Nanobody design against a Streptomyces DUF6193 protein

The target is a DUF6193 family natural product biosynthesis protein from an unclassified Streptomyces.

Target sequence: MESIEEEAGSADESVAAKWADVLSCDPDLIDRAVPRTAYSHLSLRQFYPMVGHGVLFLRRSTRWPYARDVATAYPLFKGGYRVFRDSDRTELGEVDTVEEAYALIAAHLPDDCGRPSR

Starting nanobody, numbered sequentially along the chain: QVQLQESGGGLVQPGGSLRLSCAASGLTSSGYAMGWFRQAPGKEREFVAMIMIEFDIPDYADSVKGRFTISRDNGKNTVYLQMDSLKPEDTAVYYCAAVPSSGLVRPKALGGPSWGQGTQVTVSS

Predicted complex (target, then binder):
Amino acid sequence: MESIEEEAGSADESVAAKWADVLSCDPDLIDRAVPRTAYSHLSLRQFYPMVGHGVLFLRRSTRWPYARDVATAYPLFKGGYRVFRDSDRTELGEVDTVEEAYALIAAHLPDDCGRPSR
Amino acid sequence: QVQLQESGGGLVQPGGSLRLSCAASGLTSSGYAMGWFRQAPGKEREFVAMIMIEFDIPDYADSVKGRFTISRDNGKNTVYLQMDSLKPEDTAVYYCAAVPSSGLVRPKALGGPSWGQGTQVTVSS
């Protein structure tokens, strides 16, 4: 009878489950301060987190809804982060701390941004 | 194991240019950062430039920013350091280095970068 009523809740549960995975992942995969700081920003929790090669990416949902990406904090060997938005090839800044990096990302979200998918 | 081979060093006048190359073998993935350190006589080895291979994201020491450019080839096993506007204080042995990208902010407790043998750069009139 109620075969499809979980569909919308499934998408939100998937994002929440992925954050739980990323926040508890092996510290050899990424500095845990990175996802913890990203998660401290309410506006960033709605995006799907992905970790690759020591970098945290925040993506819109698995369906195509937005033209623009959320910016990424790339760690630097000298310390600090280069904050870069791949969608329009813009460097938003180079900052010394993970807190500064995610403040900068949160301040430069796309105009129609707020949640994955439409 | 990762093995790194530098080339391109030499003698150059102040204001001149050199291009260093570093070829890597034994990389198991593109999850490395590769780059360059240098050591002048009587000084400690210092960071020059590093690039995250998978993402093509460069990083530079302040002393070389704007004069040096790091890049990588399409095969992701070779990095280049284009050194322009060379100064006598750039004289050093330049070492190629490779380190897992996940260890950039928090280096692993065991081991450091894999190192090449070094190539001499001399800037002298």
């Amino acid at each position: 009878m109620e075969s499809i009523e979980e569909e919308a809740g499934s998408a939100d549960e998937s994002v929440a489950a992925k954050w739980a995975d990323v926040l508890s992942c092996d510290p050899d995969l990424i500095d845990r301060a990175v996802p913890r700081t990203a998660y401290s920003h309410l506006s960033l929790r709605q995006f799907y987190p992905m970790v690759g090669h020591g970098v945290l990416f925040l993506r819109r949902s698995t369906r195509w809804p937005y033209a623009r990406d959320v910016a990424t904090a790339y760690p630097l060997f000298k310390g600090g982060y280069r904050v870069f938005r791949d969608s329009d090839r813009t460097e938003l800044g180079e900052v010394d701390t993970v807190e500064e990096a995610y403040a900068l990302i949160a301040a430069h979200l796309p105009d129609d941004c707020g949640r994955p998918s439409r | 194991q990762v093995q790194l081979q530098e080339s391109g060093g030499g003698l150059v006048q102040p204001g001149g240019s050199l291009r260093l190359s570093c070829a890597a073998s034994g990389l198991t993935s593109s999850g490395y950062a590769m780059g360059w350190f240098r050591q002048a006589p009587g000084k400690e080895r210092e960071f020059v430039a590093m690039i995250m291979i998978e993402f093509d994201i460069p990083d530079y020491a302040d002393s070389v920013k704007g004069r040096f450019t790091i890049s990588r080839d399409n095969g992701k096993n070779t990095v280049y350091l284009q050194m322009d506007s060379l100064k006598p204080e750039d004289t050093a042995v330049y070492y190629c280095a490779a380190v897992p990208s996940s260890g950039l902010v928090r280096p692993k407790a065991l081991g450091g970068p894999s190192w090449g043998q070094g190539t001499q750069v001399t800037v002298s009139s």

No experimental measurements are used here: all structures and binding effects are computational predictions.

Design 1. What does Gly31→Thr/Asp59→Leu/Ser102→Arg do to the starting binder? Gly31 in CDR1 grazes target His53. Asp59 in CDR2 forms a salt bridge with target Lys78 and hydrogen bonds to the backbone of Phe77 and Lys78, while Ser102 in CDR3 bonds to target Asp28's backbone. Prediction: The modelled interaction gets much weaker, and no reliable pose emerges. Leucine can make none of aspartate's polar bonds, a plausible cause, though the other edits may contribute.

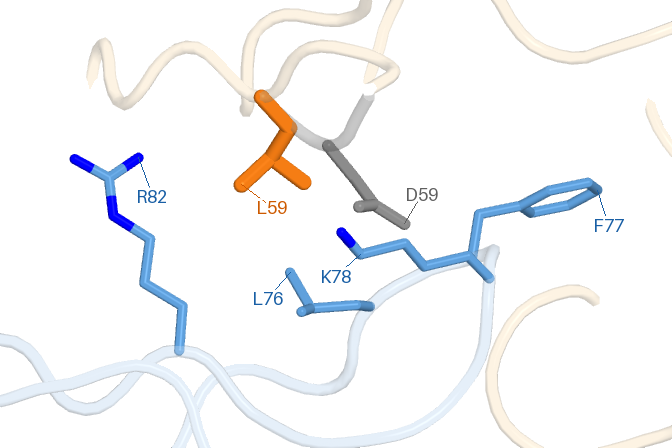
Asp59→Leu near target Phe77 and Lys78, with the old side chain gray, the new one orange and target residues blue. Dashes in these pictures mark polar contacts in a single prediction; the text counts only contacts that most of the models share.

Design 2. Ala109 in CDR3 has no regular contact with the target. How does Ala109→Ile fare? Prediction: The edit is predicted to be harmful, leaving the binding pose uncertain. The contacts do not explain this, although a bulky, branched side chain might disturb the loop's shape.

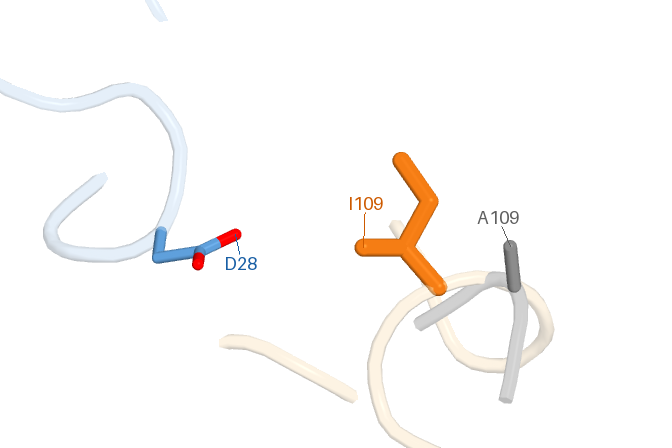
Ala109→Ile, shown with target Asp28.

Design 3. What follows from Pro58→Thr, at a CDR2 position whose backbone hydrogen bonds to target Arg82? Prediction: This design is predicted to bind more weakly and has no dependable pose. Threonine can offer the same backbone bond, so the reason is unclear; losing proline's rigidity may matter in this parent. The starting binder remains the parent.

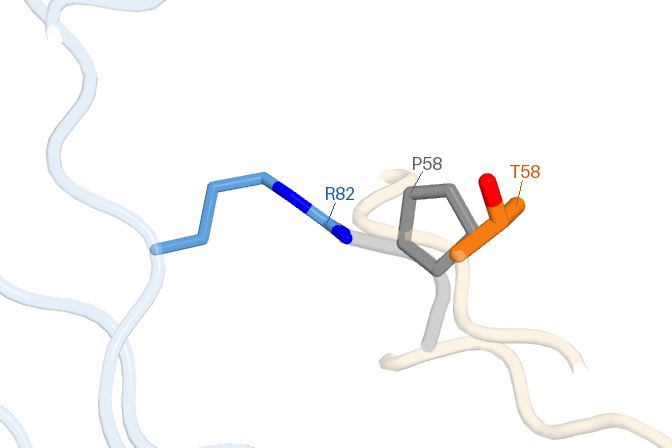
Pro58→Thr beside target Arg82.

Design 4. In CDR3, Val105 rests against target Pro75, while Lys108 and Gly112 make no lasting contact. What is the effect of Val105→Ala/Lys108→Arg/Gly112→Met? Prediction: The modelled interaction gets stronger, and this design becomes the parent. Ala105 keeps the Pro75 contact, reaches target Tyr81 and forms a backbone-to-backbone hydrogen bond with target Leu76. Arg108 and Met112 remain unengaged. A smaller side chain may let the loop approach more closely, but no edit is tested separately.

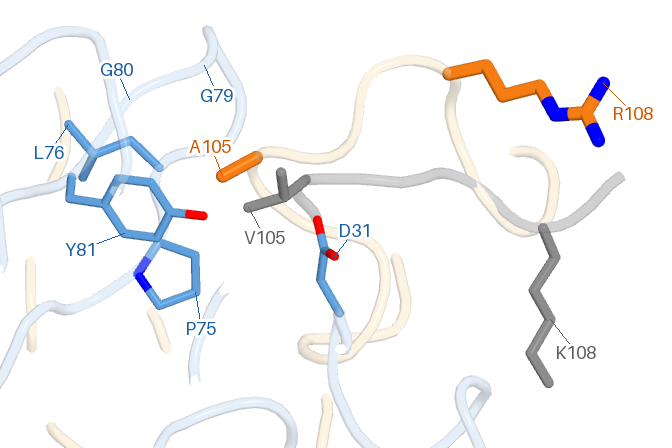
Val105→Ala and Lys108→Arg, with target Pro75, Leu76 and Tyr81.

Design 5. How does the new parent respond to Ser30→Leu/Asp59→Pro/Ser102→Asn? Ser30 in CDR1 brushes target His53, Asp59 pairs with target Lys78 and bonds to Phe77's backbone, and Ser102 bonds to target Asp28's backbone. Prediction: The combination is predicted to be very harmful, and the model finds no convincing pose. Proline lacks Asp59's charge and constrains the backbone, which could account for much of the loss.

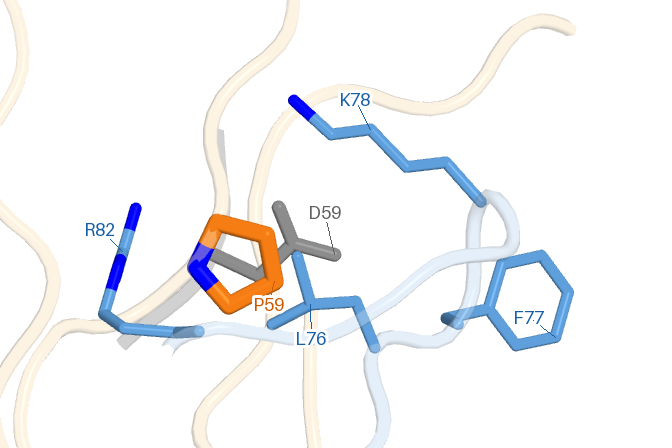
Asp59→Pro near target Leu76, Phe77 and Lys78.

Design 6. What happens with Gly31→Asn/Phe55→Val/Ile57→Tyr? Gly31 lightly touches target His53. In CDR2, the binder's Phe55 nestles among target His53, Val55, Phe57 and Tyr74, and its Ile57 meets target Tyr74, Arg82 and Phe84. Prediction: Much weaker binding is predicted, with no reliable pose. Valine probably fills too little of the largely aromatic patch, and tyrosine may crowd the neighbouring site.

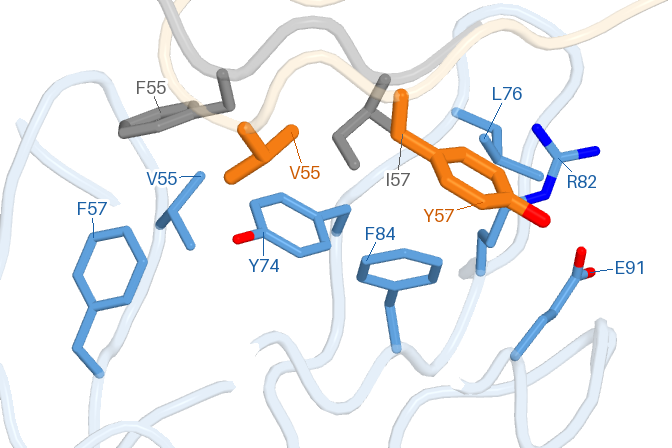
Ile57→Tyr and Phe55→Val, with target Val55, Phe57, Tyr74 and Arg82.

Design 7. Pro107 in CDR3 only skims target Asp31. What does Pro107→Ala do? Prediction: The edit is predicted to be helpful and is carried forward. Ala107 itself just grazes target Phe77, but the binder's Arg108 and Met112 now lie against that ring. In exchange, Ala105 loses its contacts with target Pro75 and Leu76, and Arg106 loses a hydrogen bond to target Pro27's backbone. Removing proline's constraint seems to let the loop resettle around Phe77.

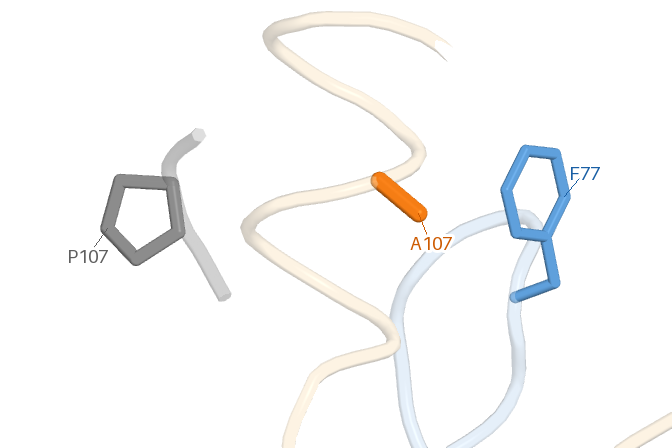
Pro107→Ala beside target Phe77.

Design 8. What comes of Phe55→Arg/Pro58→Ser/Arg108→Thr? Phe55 occupies the target's aromatic patch, Pro58 bonds through its backbone to target Arg82, and Arg108 contacts target Phe77 and Lys78, hydrogen bonding to Phe77's backbone. Prediction: The modelled interaction gets far weaker, and the pose is unresolved. A charged arginine is probably ill suited to the nonpolar surface under Phe55, and threonine lacks Arg108's reach, so two anchors may be lost together.

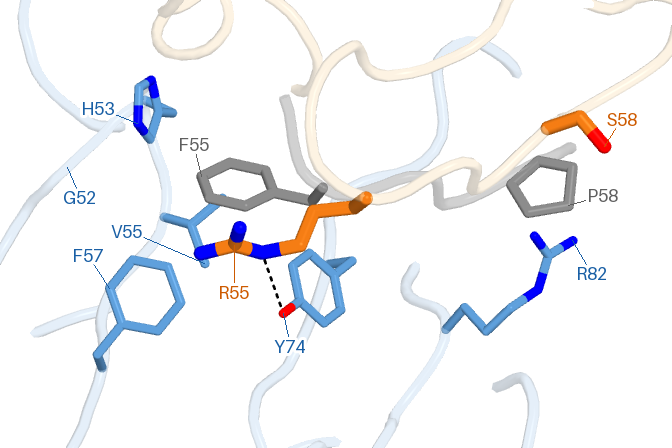
Phe55→Arg and Pro58→Ser, with target His53, Phe57, Tyr74 and Arg82.

Design 9. How does Asp56→Gly/Pro58→Thr/Pro100→Arg compare with the parent? Asp56 in CDR2 brushes target Arg89, Pro58 has its backbone bond to target Arg82, and Pro100 in CDR3 has no stable contact. Prediction: This design is predicted to bind more tightly and becomes the parent. Thr58 retains the Arg82 bond, while Gly56 and Arg100 make no persistent contacts, so the gain has no obvious source at the interface. Pro58→Thr alone is predicted to be harmful in design 3, suggesting that its effect depends on the surrounding sequence.

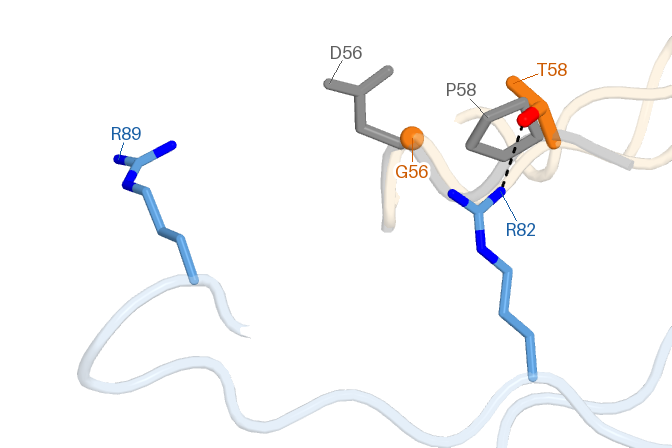
Pro58→Thr and Asp56→Gly, with target Arg82 and Arg89.

Design 10. Asp59 holds target Lys78 by a salt bridge and bonds to the backbone there and at Phe77; Ser101 and Ser102 touch target His53 and Leu29, respectively. What does Asp59→Asn/Ser101→Thr/Ser102→Tyr do? Prediction: The edits are predicted to be strongly harmful. Thr101 gains a hydrogen bond to target His53's backbone and Tyr102 contacts target Asp28 and Leu29, but Asn59 touches only target Leu76. Asparagine is nearly the same shape as aspartate, which suggests that the negative charge matters.

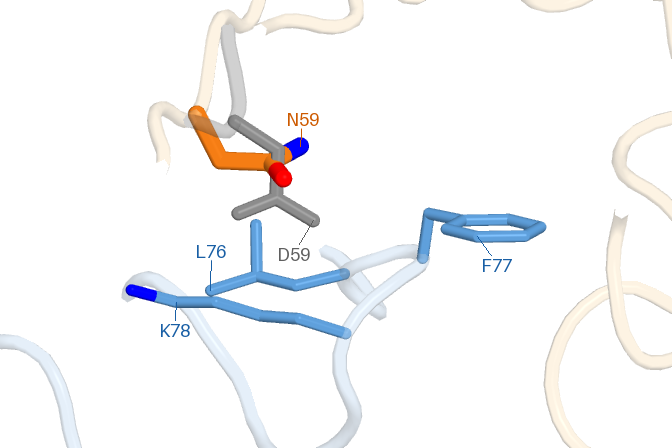
Asp59→Asn, with target Leu76, Phe77 and Lys78.

Design 11. What is the result of Phe55→Asn/Ile57→Val/Asp59→Lys, all in CDR2? Phe55 covers the target's aromatic patch, Ile57 leans on target Tyr74 and Arg82, and Asp59 pairs with target Lys78. Prediction: Binding is predicted to be far weaker, and no trustworthy pose is found. The first two edits remove nonpolar surface, and the third would put a positive charge beside target Lys78; all three could contribute.

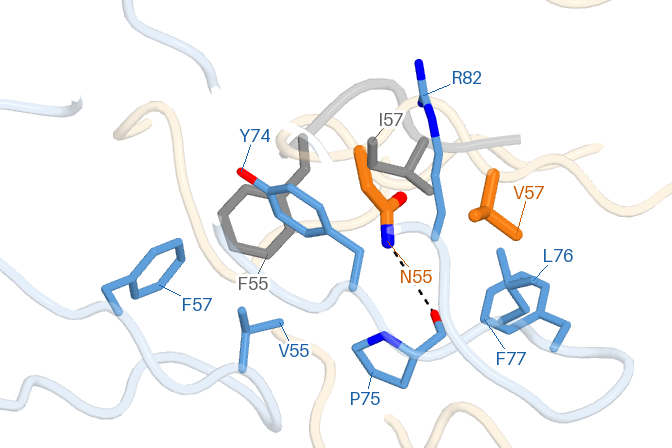
Phe55→Asn and Ile57→Val, with target Val55, Phe57, Tyr74 and Arg82.

Design 12. Arg108 lies along target Phe77 and Lys78 and hydrogen bonds to the backbone of Leu76 and Phe77. How does Arg108→Gln fare? Prediction: The modelled interaction gets much weaker. Gln108 makes only glancing contact with Phe77, and the binder's Ile57 loses touch with target Arg82. This single edit isolates Arg108, whose length and flat guanidinium group probably let it cover the ring and reach the backbone at once.

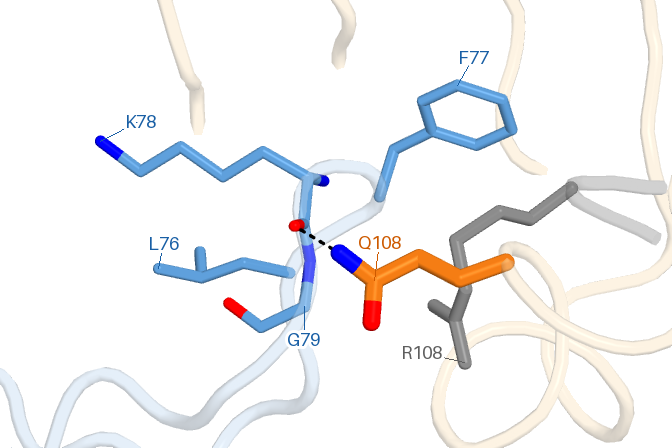
Arg108→Gln, with target Leu76, Phe77 and Lys78.

Design 13. What follows from Ile57→Ala/Ser102→Leu/Leu104→Phe? Ile57 contacts target Tyr74 and Arg82, Ser102 touches target Leu29, and Leu104 in CDR3 sits against target Pro75 and Phe77. Prediction: This set is predicted to be very harmful, with no credible pose. Alanine may leave a gap beside Tyr74 while the two larger residues crowd CDR3, but their effects cannot be separated.

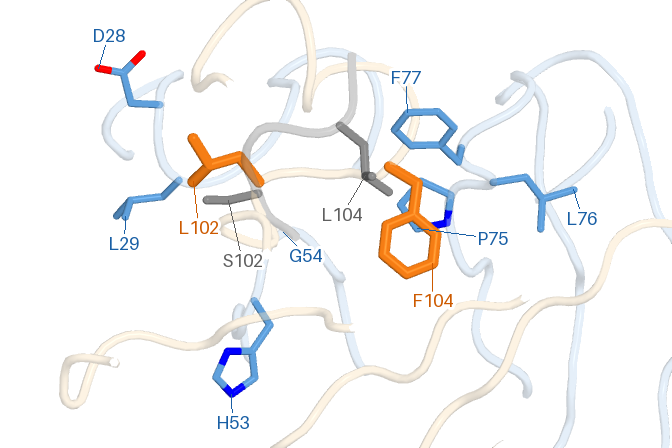
Ser102→Leu and Leu104→Phe, with target Leu29, Pro75 and Phe77.

Design 14. Met50, at the start of CDR2, presses against target Phe77. What does Met50→Pro do? Prediction: The design is predicted to bind much more weakly, and its placement is uncertain. Proline lacks methionine's long nonpolar side chain and cannot donate a backbone hydrogen bond, so it may both loosen the fit around Phe77 and distort the binder's strand.

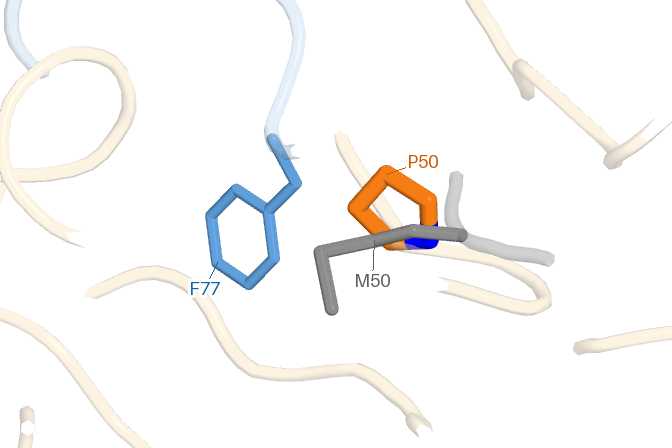
Met50→Pro beside target Phe77.

Design 15. How does the parent respond to Glu54→Tyr/Ile57→Val/Ser102→Tyr? Glu54 in CDR2 touches target His53, Ile57 meets target Tyr74 and Arg82, and Ser102 rests on target Leu29. Prediction: The modelled interaction gets far weaker. Tyr54 keeps the His53 contact, Val57 keeps only Tyr74, and Tyr102 spreads across target Pro27 to Asp31 and Gly54, bonding to Pro27's backbone. Meanwhile, the binder loses Asp59's bond to Phe77, Tyr60's bond to Lys78 and Arg108's contact with Lys78. The added bulk may shift it away from these central contacts.

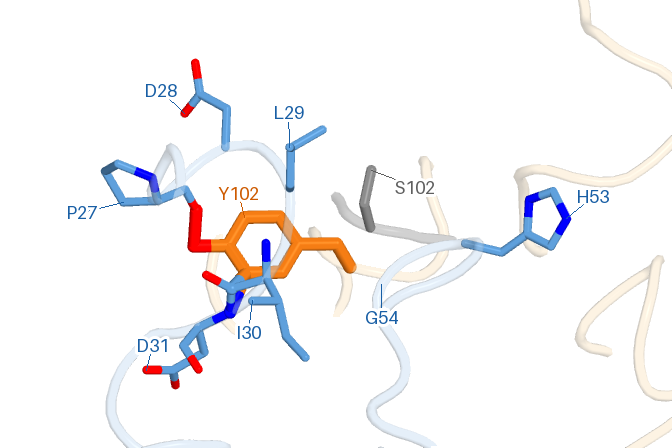
Ser102→Tyr, with target Pro27 through Asp31 and Gly54.

Design 16. In CDR3, Ser102 touches target Leu29, Arg106 forms a salt bridge with target Asp28, and Ala107 skims target Phe77. What comes of Ser102→Asp/Arg106→Glu/Ala107→His? Prediction: Much weaker binding is predicted, without a settled pose. The edits remove the salt bridge partner and introduce two negative charges near Asp28, so repulsion is a likely factor.

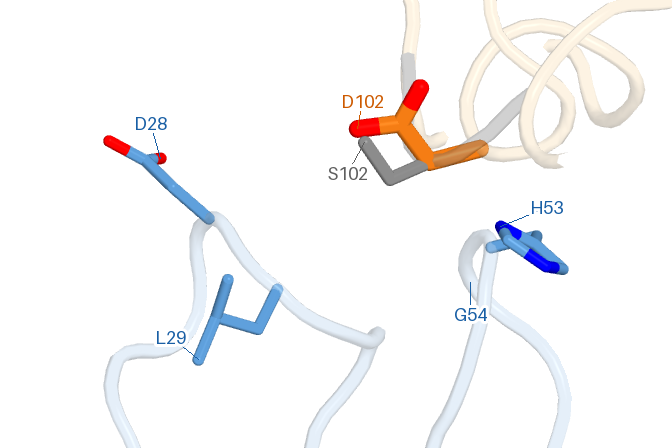
Ser102→Asp, with target Asp28 and Leu29.

Design 17. What does Arg108→Thr do alone, where the arginine spans target Phe77 and Lys78 and bonds to the backbone of Leu76 and Phe77? Prediction: The edit is predicted to be strongly harmful, and no reliable pose remains. As with glutamine, a shorter, uncharged side chain apparently cannot replace arginine's combination of packing and hydrogen bonds.

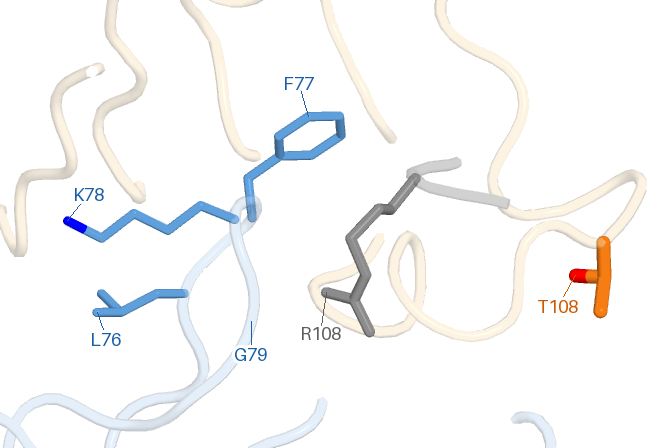
Arg108→Thr, with target Leu76, Phe77 and Lys78.

The best overall is design 9, which is predicted to bind much more tightly than the starting nanobody and has a confidently modelled interface. It carries Asp56→Gly/Pro58→Thr/Pro100→Arg/Val105→Ala/Pro107→Ala/Lys108→Arg/Gly112→Met.

Final sequence: QVQLQESGGGLVQPGGSLRLSCAASGLTSSGYAMGWFRQAPGKEREFVAMIMIEFGITDYADSVKGRFTISRDNGKNTVYLQMDSLKPEDTAVYYCAAVRSSGLARARALGMPSWGQGTQVTVSS

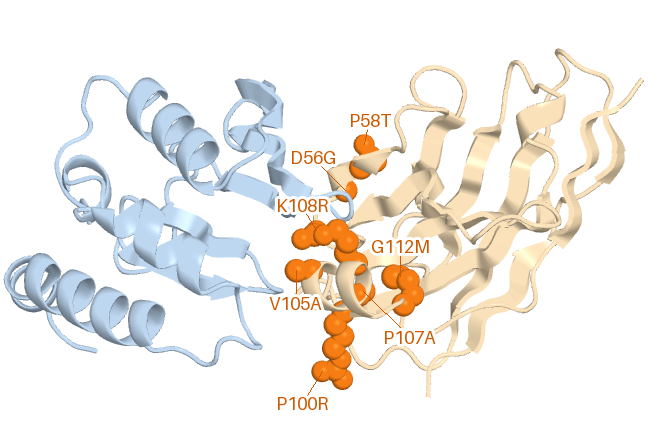
The whole final complex, with the target pale blue, the binder pale orange and side chains that differ from the start as orange spheres.

What does this target want from a binder? The predictions favor enclosing target Phe77 with nonpolar side chains, here Phe37, Phe47, Met50, Leu104 and Met112, together with a long, hydrogen-bonding arginine at 108. Single edits support Met50, Arg108 and alanine rather than proline at 107.

They also favor a negative Asp59 facing target Lys78, an aromatic Phe55 and an aliphatic Ile57 around target Tyr74, a small Ser102 beside target Leu29, and a positive Arg106 near target Asp28, although these preferences rest on combined edits. Backbone bonds from binder positions 58 and 60 to target Arg82 and Lys78 add support.

The models argue against shortening Arg108, placing proline at 50, neutralizing or reversing Asp59, bringing acids near target Asp28, or adding bulk at 102 or 109. Extra contacts at the edge do not appear to make up for those lost around target Phe77 and Lys78.